# Swapping side chains on a minibinder for a DUF5395 protein

The target is a DUF5395 family protein from Rhodospirillales, possibly a single domain of it: MKSDIDMIISHDGEKWIARNDSIAVEGRSFPELDANLVESLRESGRYDGSRLTVFMGFDITTIPSWIHQYAPHYFNRYVHVDV

The starting design was a 67-residue minibinder: GIRVTDEMDVPIADIKRMVVALQKILEEGLDPNEEPEVSDEEVAEIDLSDEELSQLFMDLLDEALNR

Here is the predicted structure of the unmutated complex.
Amino acid sequence: MKSDIDMIISHDGEKWIARNDSIAVEGRSFPELDANLVESLRESGRYDGSRLTVFMGFDITTIPSWIHQYAPHYFNRYVHVDV
Amino acid sequence: GIRVTDEMDVPIADIKRMVVALQKILEEGLDPNEEPEVSDEEVAEIDLSDEELSQLFMDLLDEALNR
């Protein structure tokens, strides 16, 4: 699947952080993170009226290490937003 | 609106084991950084489609890390 925006999602021990060179958002749940992402995109003014796909690749070093043995490759989120 | 699709390159049996583990962590208040014991019987009881299973895993991970 192609994405319009690529981000890395990590957990700091308290919350999710999704970031790239241009955008950084956080949330204490996936729904909160995603809502804050949409708000950040709207505030930028660059994407007005667009339907975007945001790729969030997990930084697995911030995910519990026992999960790494089951998911040695990856798992990712695609967030489809209407800006 | 917001719609999320998850991408996992993980065998279904392994997703089931992680789901059972995360459910125990949440139900018993365990440390999410340590894997609890999971039996083959518990894994075999899960009857979900691949999409439902992936979504459940992500929801449980979210809850376990942010409780």

The binder's opening strand paired with the target's strand from N76 to D82. Its first helix and a later loop lay against target W66 and Y70, while its third helix covered target H11, W16, F30 and F75.

All structures here were computed, and each change in binding reflects how a structure predictor rated the variant's interface, with nothing measured. Each step was made on the working design, the best so far, and compared with it. Swaps always name binder residues.

## 1. T5P + L65F

Binder T5 hydrogen-bonded to target H80 and the Y78 backbone, while L65 rested against target H11, W16 and P64. Predicted affinity fell sharply. F65 added target T62, but P5 lost its bonds and binder G1 let go of target D82. Proline has no backbone NH to donate, which probably disrupted the strand pairing.

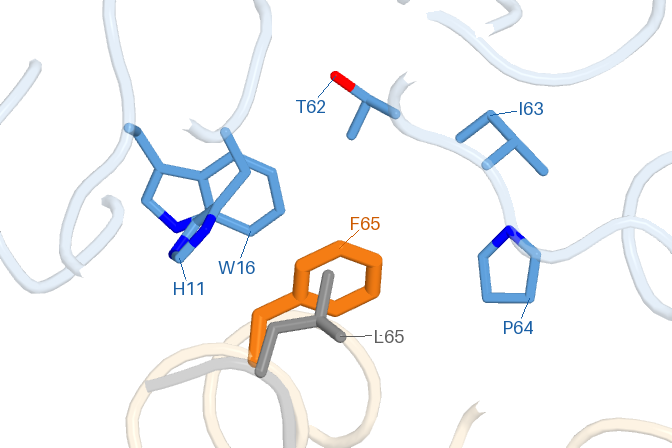
L65F beside target H11, W16, T62 and P64, with the old side chain gray, the new one orange and target residues blue. In every panel, a dashed line is a polar contact in that particular model; some don't hold up in repeat predictions, and the text doesn't count them.

## 2. T5E + E34V + N66S

Binder T5 bonded to target Y78 and H80, E34 grazed target W66, and N66 bonded to target H11 and leaned on R28. The swaps were predicted to weaken binding. E5 and V34 preserved their contacts, whereas S66 bonded only to the target's R28 backbone. Serine may have been too short to reach H11.

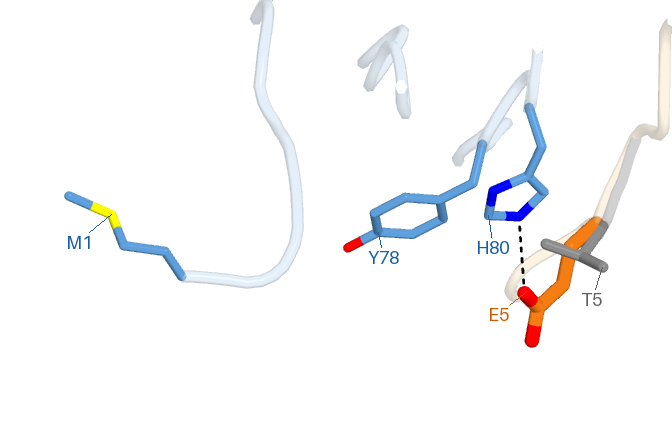
T5E with target M1, Y78 and H80.

## 3. T5K + E35M + L65F

Besides T5 on the strand and L65 by target W16, this step changed binder E35, which lay against target W66 and Y70 and hydrogen-bonded to Q69 and Y70. The result was computed to be strongly unfavorable. K5 lost the bond to target H80 and M35 lost those to Q69 and Y70. Gains by F65 at target H11 and T62 apparently could not compensate.

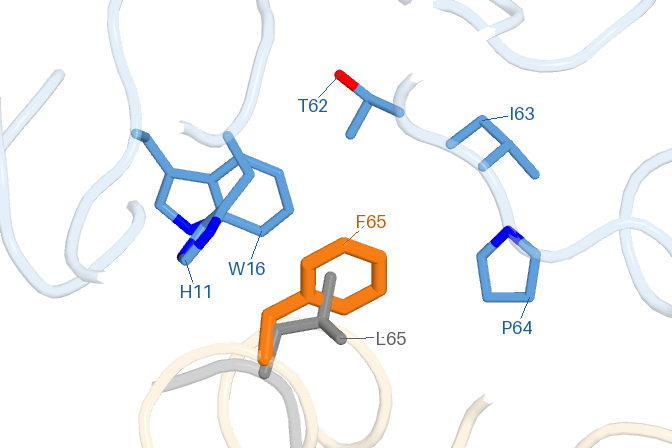
L65F among target H11, W16, T62 and P64.

## 4. D9L + D14M + N66H

Binder D9 touched target H73 and paired with the Y74 backbone, D14 sat against target Y70, and N66 met target H11 and R28. Predicted affinity dropped. M14 stayed on Y70 and H66 added target W16, but L9 lost its backbone bond. Loosening this loop at the strand's end was one plausible cost.

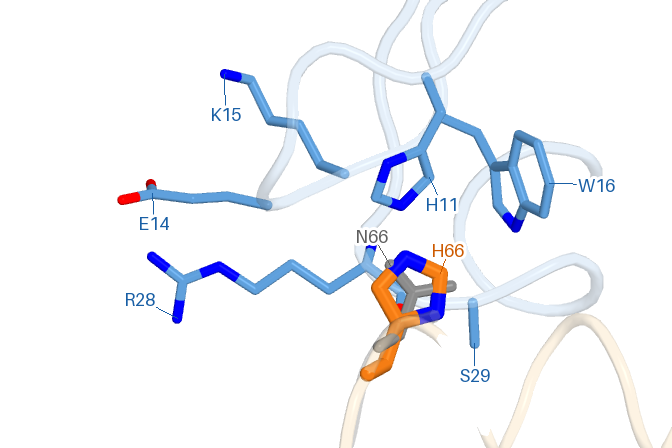
N66H near target H11, W16 and R28.

## 5. L22P + L61V + L65Y

Binder L22 touched target W66, L61 touched target W16 and F75, and L65 lay by target H11, W16 and P64. Replacing them was predicted to impair binding severely, and no reliable bound arrangement emerged. Proline may have broken the first helix, although either of the other swaps could have contributed.

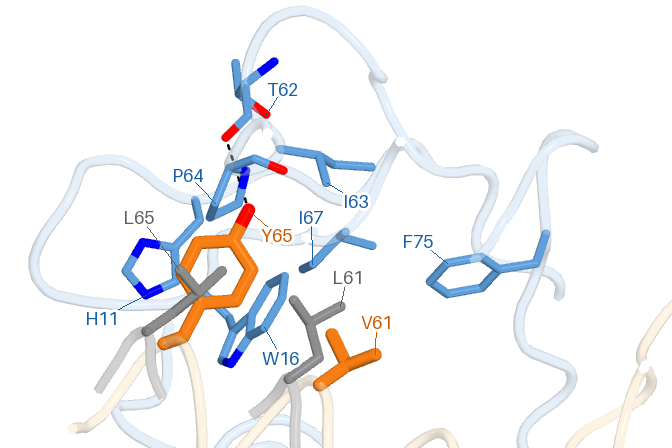
L65Y and L61V with target H11, W16, P64 and F75.

## 6. D14R + D62N

Binder D14 contacted target Y70. D62 sat against target S29 and F30, hydrogen-bonding to W16 and the F30 backbone. The pair was predicted to be very harmful. R14 remained on Y70, but N62 lost S29 and the F30 bond, and binder L61 left W16. A carboxylate accepts hydrogen bonds through both oxygens, so the amide was probably a poor substitute.

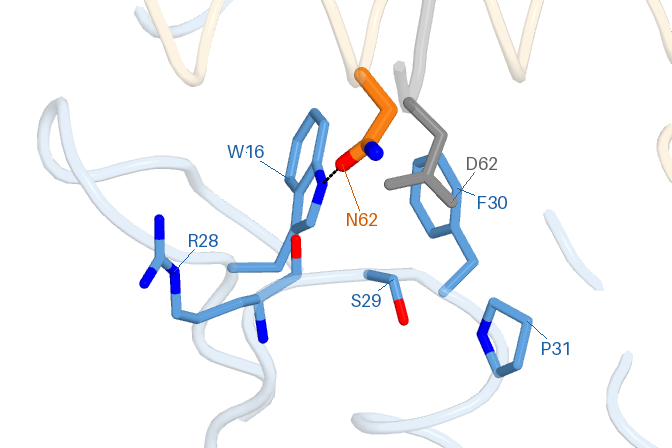
D62N beside target W16, S29 and F30.

## 7. V4F + F57L

Binder V4 rested on target V79, and F57 on target F75. These swaps were computed to be unfavorable. F4 contacted F75 instead of V79, L57 only brushed F75, and the binder's tip lost target D82 and D34. The bulky ring may have displaced the strand.

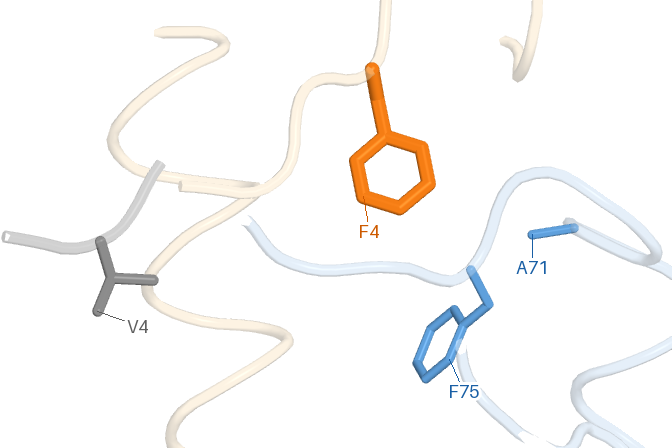
V4F with target A71 and F75, the old binder overlaid on the new pose.

## 8. E34R + E35Q

Binder E34 skimmed target W66, while E35 lay against W66 and Y70 and bonded to target Q69 and Y70. Predicted affinity was essentially unchanged, and the working design stayed. R34 remained peripheral, and Q35 kept the hydrogen bonds despite packing less against Y70. Polar reach seemed to matter more here than negative charge.

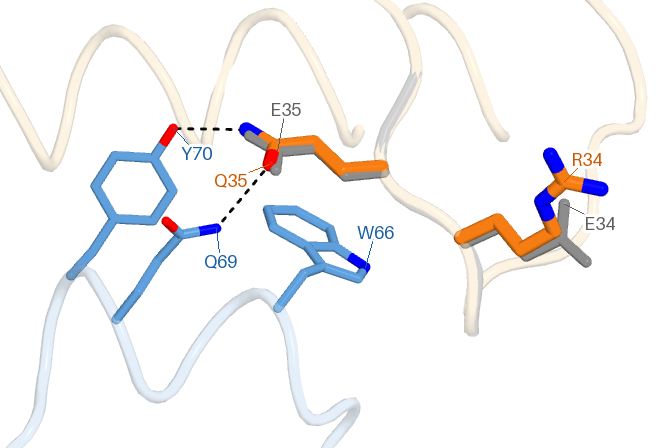
E35Q and E34R near target W66, Q69 and Y70.

## 9. E7D + V10I + L65A

Binder E7 lay against target Y74 and Y78 and hydrogen-bonded to N76 and Y78. V10 touched target A71, and L65 touched target H11, W16 and P64. Binding was predicted to weaken greatly. I10 kept A71, but D7 lost its side-chain bonds and A65 lost P64. Both shortened side chains probably fell short of their partners.

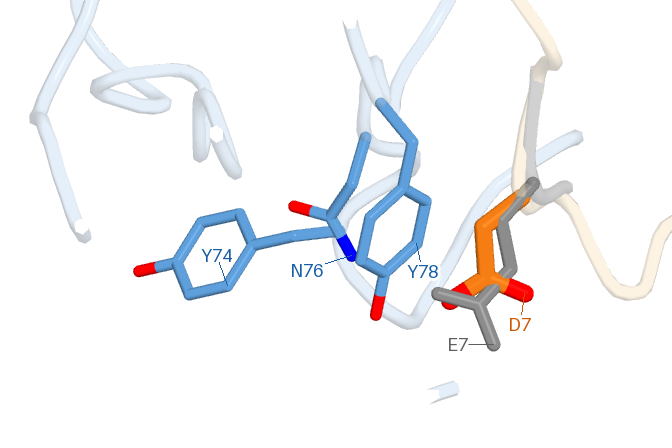
D7 from the E7D swap, with target Y74, N76 and Y78.

## 10. G1Y + I2S

Binder G1 bonded through its backbone to target D82, and I2 nestled against target D34 and V38. The change was predicted to impair binding. Y1 kept the backbone pairing, but S2 made only glancing contacts and binder V4 left target V79. Serine likely lacked the nonpolar bulk to hold this end down.

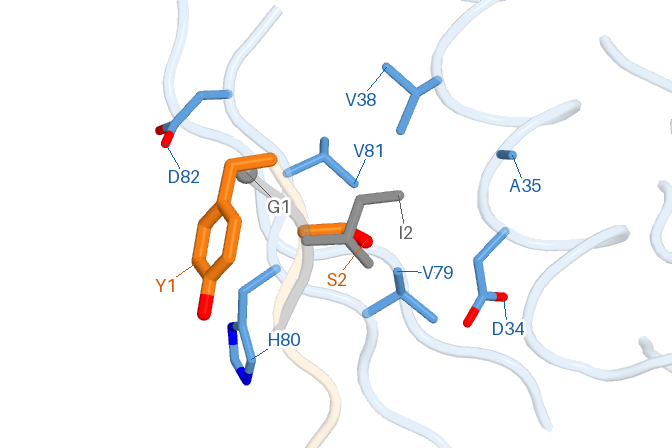
I2S and G1Y with target D34, V38, V79 and D82.

## 11. E7L + L22M + N66L

Binder E7 bonded to target N76 and Y78, L22 touched target W66, and N66 bonded to target H11. Predicted affinity plunged, and the binder could not be placed with confidence. Leucine side chains cannot hydrogen-bond, so losing polar anchors at distant parts of the site was a possible cause.

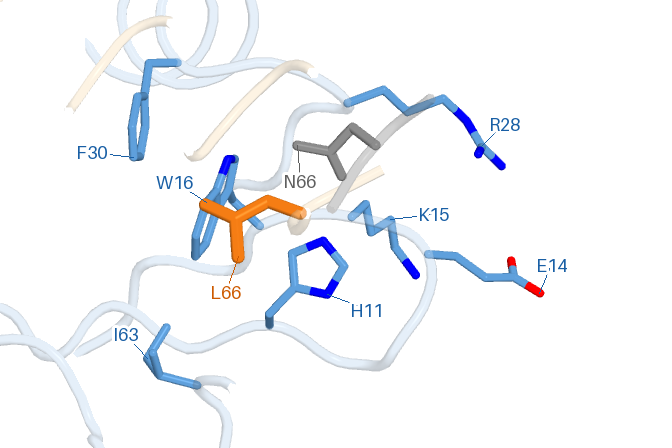
N66L near target H11, W16 and R28, the variant overlaid on the earlier design's pose.

## 12. E7D + D14E + E35D

Binder E7 reached target N76 and Y78, D14 touched target Y70, and E35 bonded to target Q69 and Y70. Exchanging these acids was computed to be highly unfavorable, leaving no dependable pose to inspect. Every charge was preserved, which suggested that side-chain length mattered.

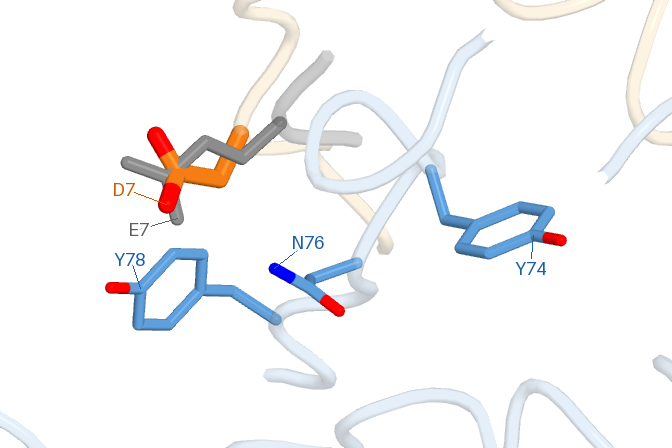
E7D alongside target Y74, N76 and Y78.

## 13. R3Y + N33F + E35I

Binder R3 paired with target H80, N33 grazed target P64 and W66, and E35 bonded to target Q69 and Y70. The combination was predicted to be harmful. Y3 kept its contacts and F33 settled against P64, but I35 retained only W66. The lost hydrogen bonds probably outweighed the added packing.

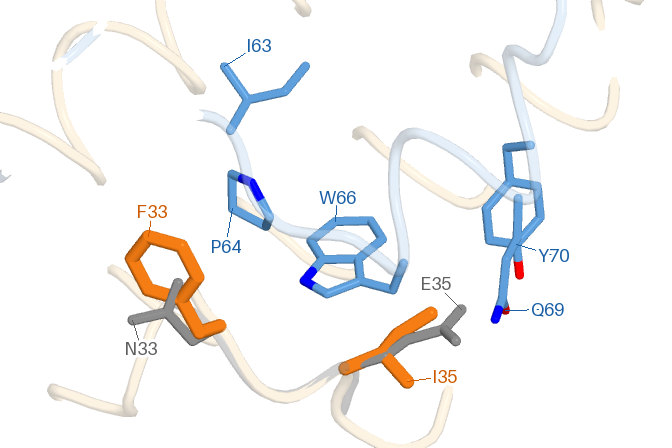
E35I and N33F with target P64, W66, Q69 and Y70.

## 14. E7L + E34V + L65N

Binder E7 bonded to target N76 and Y78, E34 lay at the edge of target W66, and L65 covered target H11, W16 and P64. Predicted affinity fell steeply, with no trustworthy pose. A nonpolar residue at a hydrogen-bonding site and a polar one at a packing site could each have been responsible.

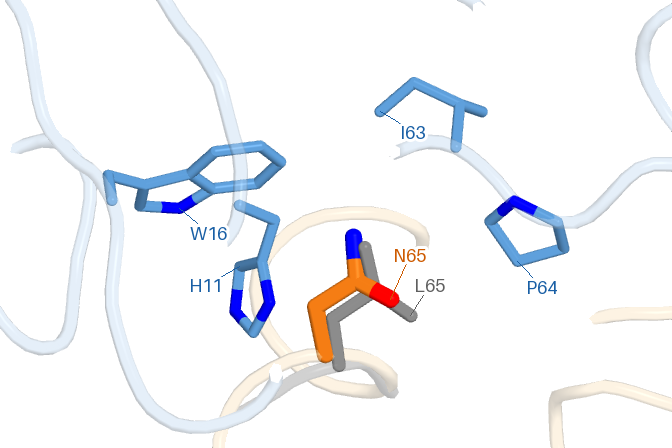
L65N near target H11, W16 and P64, the variant superimposed on the earlier design's pose.

## 15. A21L + E35M

Binder A21 sat against target W66, and E35 engaged target W66, Q69 and Y70. The swaps were predicted to weaken binding substantially. L21 contacted Y70 instead, M35 touched Q69 without hydrogen bonding, and binder M18 lost target W66 and I67. Leucine's bulk may have shifted the helix, compounding the polar loss.

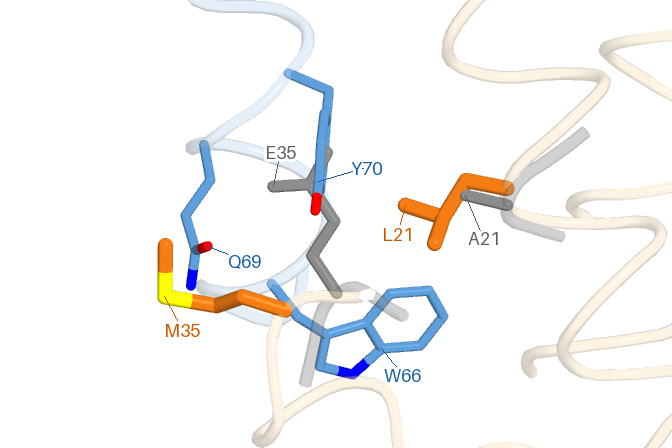
E35M and A21L beside target W66, Q69 and Y70.

## 16. D6E + E34V + M58F

Binder D6 brushed target N76 and R77, E34 brushed target W66, and M58 lay against target F58, F75 and R77. This set was predicted to improve binding, and all three swaps entered the working design. E6 and V34 stayed peripheral, while the binder's new F58 kept methionine's partners and added target F30. Filling that aromatic pocket was the likeliest explanation, though the swap was not tested alone.

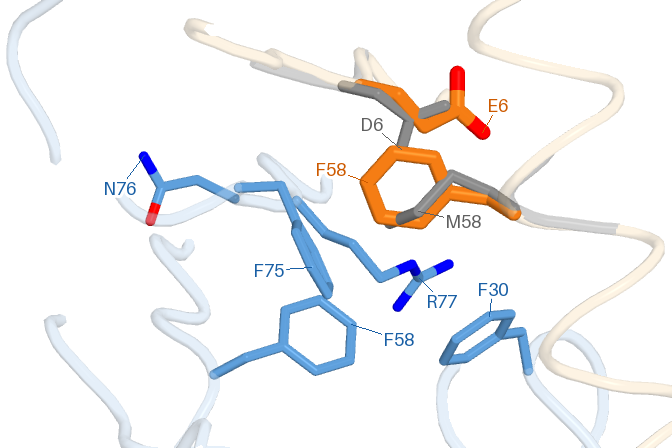
M58F and D6E with target F30, F58, F75, N76 and R77.

## 17. E7I + L65Y + N66E

Binder E7 bonded to target N76 and Y78, L65 touched target H11, W16 and P64, and N66 bonded to target H11 and the R28 backbone. The outcome was computed to be very unfavorable. Y65 gained a bond to the target's T62 backbone, but I7 lost its side-chain bonds and E66 made only faint contact. Those polar losses probably dominated.

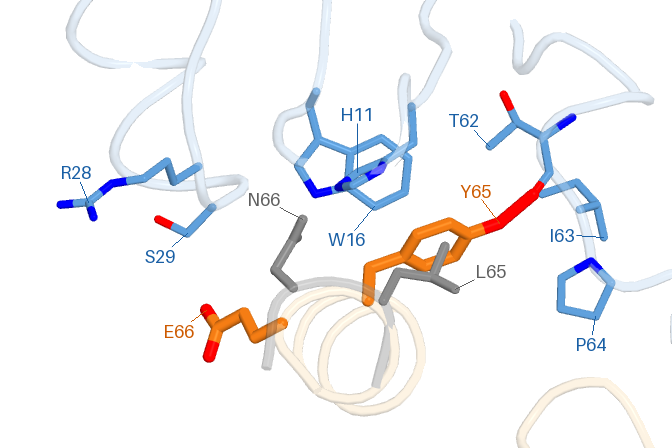
L65Y and N66E with target H11, W16, R28 and T62.

## 18. E7D + P11M + D62N

Binder E7 bonded to target N76 and Y78, P11 grazed target Y70, and D62 bonded to target W16 and the F30 backbone. Predicted affinity dropped a long way. M11 found no stable partner, D7 lost its side-chain bonds, and N62 again lost the F30 bond. The repeated losses suggested that these sites needed precise geometry.

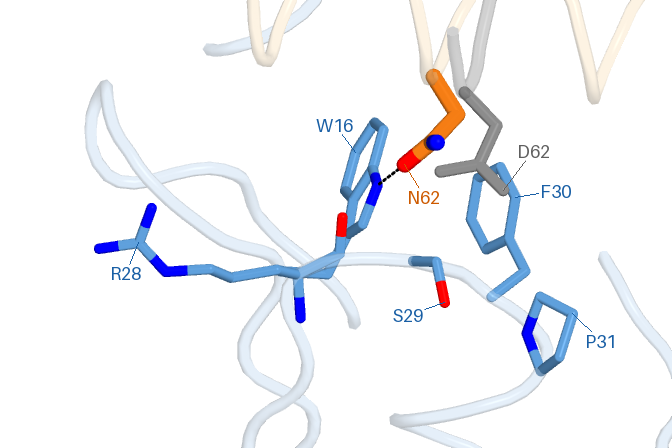
D62N with target W16, R28, S29 and F30.

## 19. E6P + D14N

Binder E6 lightly touched target N76, and D14 rested against target Y70. The pair was predicted to strengthen binding, and both swaps were kept. N14 added a hydrogen bond to the Y70 backbone, plausibly because its amide can donate where aspartate cannot. Unlike position 5, position 6 had no backbone bond to the target to lose, and proline may have steadied the strand. Binder D9 also regained its pairing with target Y74. Neither swap could be credited alone.

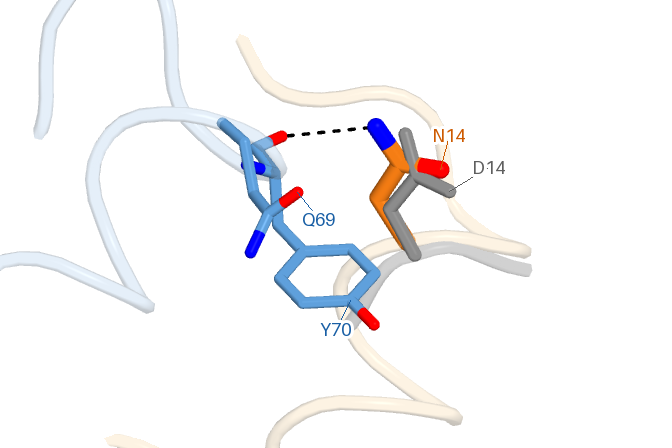
D14N next to target Q69 and Y70.

## What this target wants from a binder

The best design overall came from step 19, carrying D6P + D14N + E34V + M58F relative to the start: GIRVTPEMDVPIANIKRMVVALQKILEEGLDPNVEPEVSDEEVAEIDLSDEELSQLFFDLLDEALNR

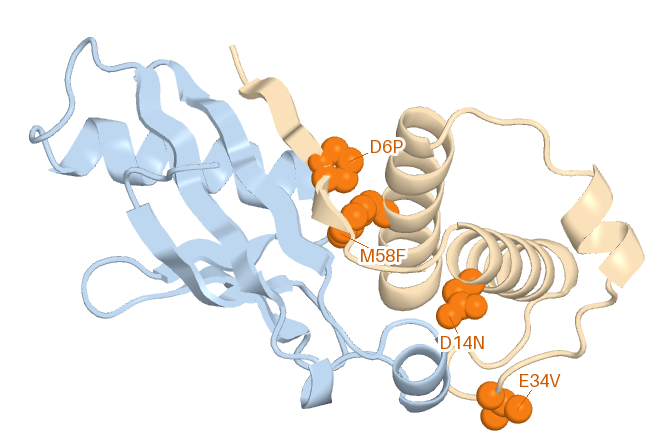
The final complex, with the target pale blue, the binder pale orange and side chains that differ from the start as orange spheres.

Its predicted interface was confident, but swaps always came in groups, so each position's preference is an inference.

Along the strand, the predictions favor unbroken backbone pairing from binder positions 1, 3, 5, 7 and 9 to target D82, H80, Y78, N76 and Y74. They favor nonpolar I2 and V4, and a glutamate at 7 long enough to hydrogen-bond to target N76. Proline suited position 6 but apparently not 5.

Around target W66 and Y70, they favor nonpolar M18 and L22, a small A21, an asparagine at 14, and glutamate or glutamine at 35. Position 34 appeared tolerant.

On the third helix, they favor phenylalanines at 57 and 58 against target F75, leucines at 61 and 65 against target W16, aspartate at 62 for the target's F30 backbone, and asparagine at 66 for target H11.

The predictions argue against shortening the glutamates at 7 and 35, making those positions nonpolar, or neutralizing D62. Every variant that replaced binder E7, D62 or L65 had much lower predicted affinity, even when it gained contacts.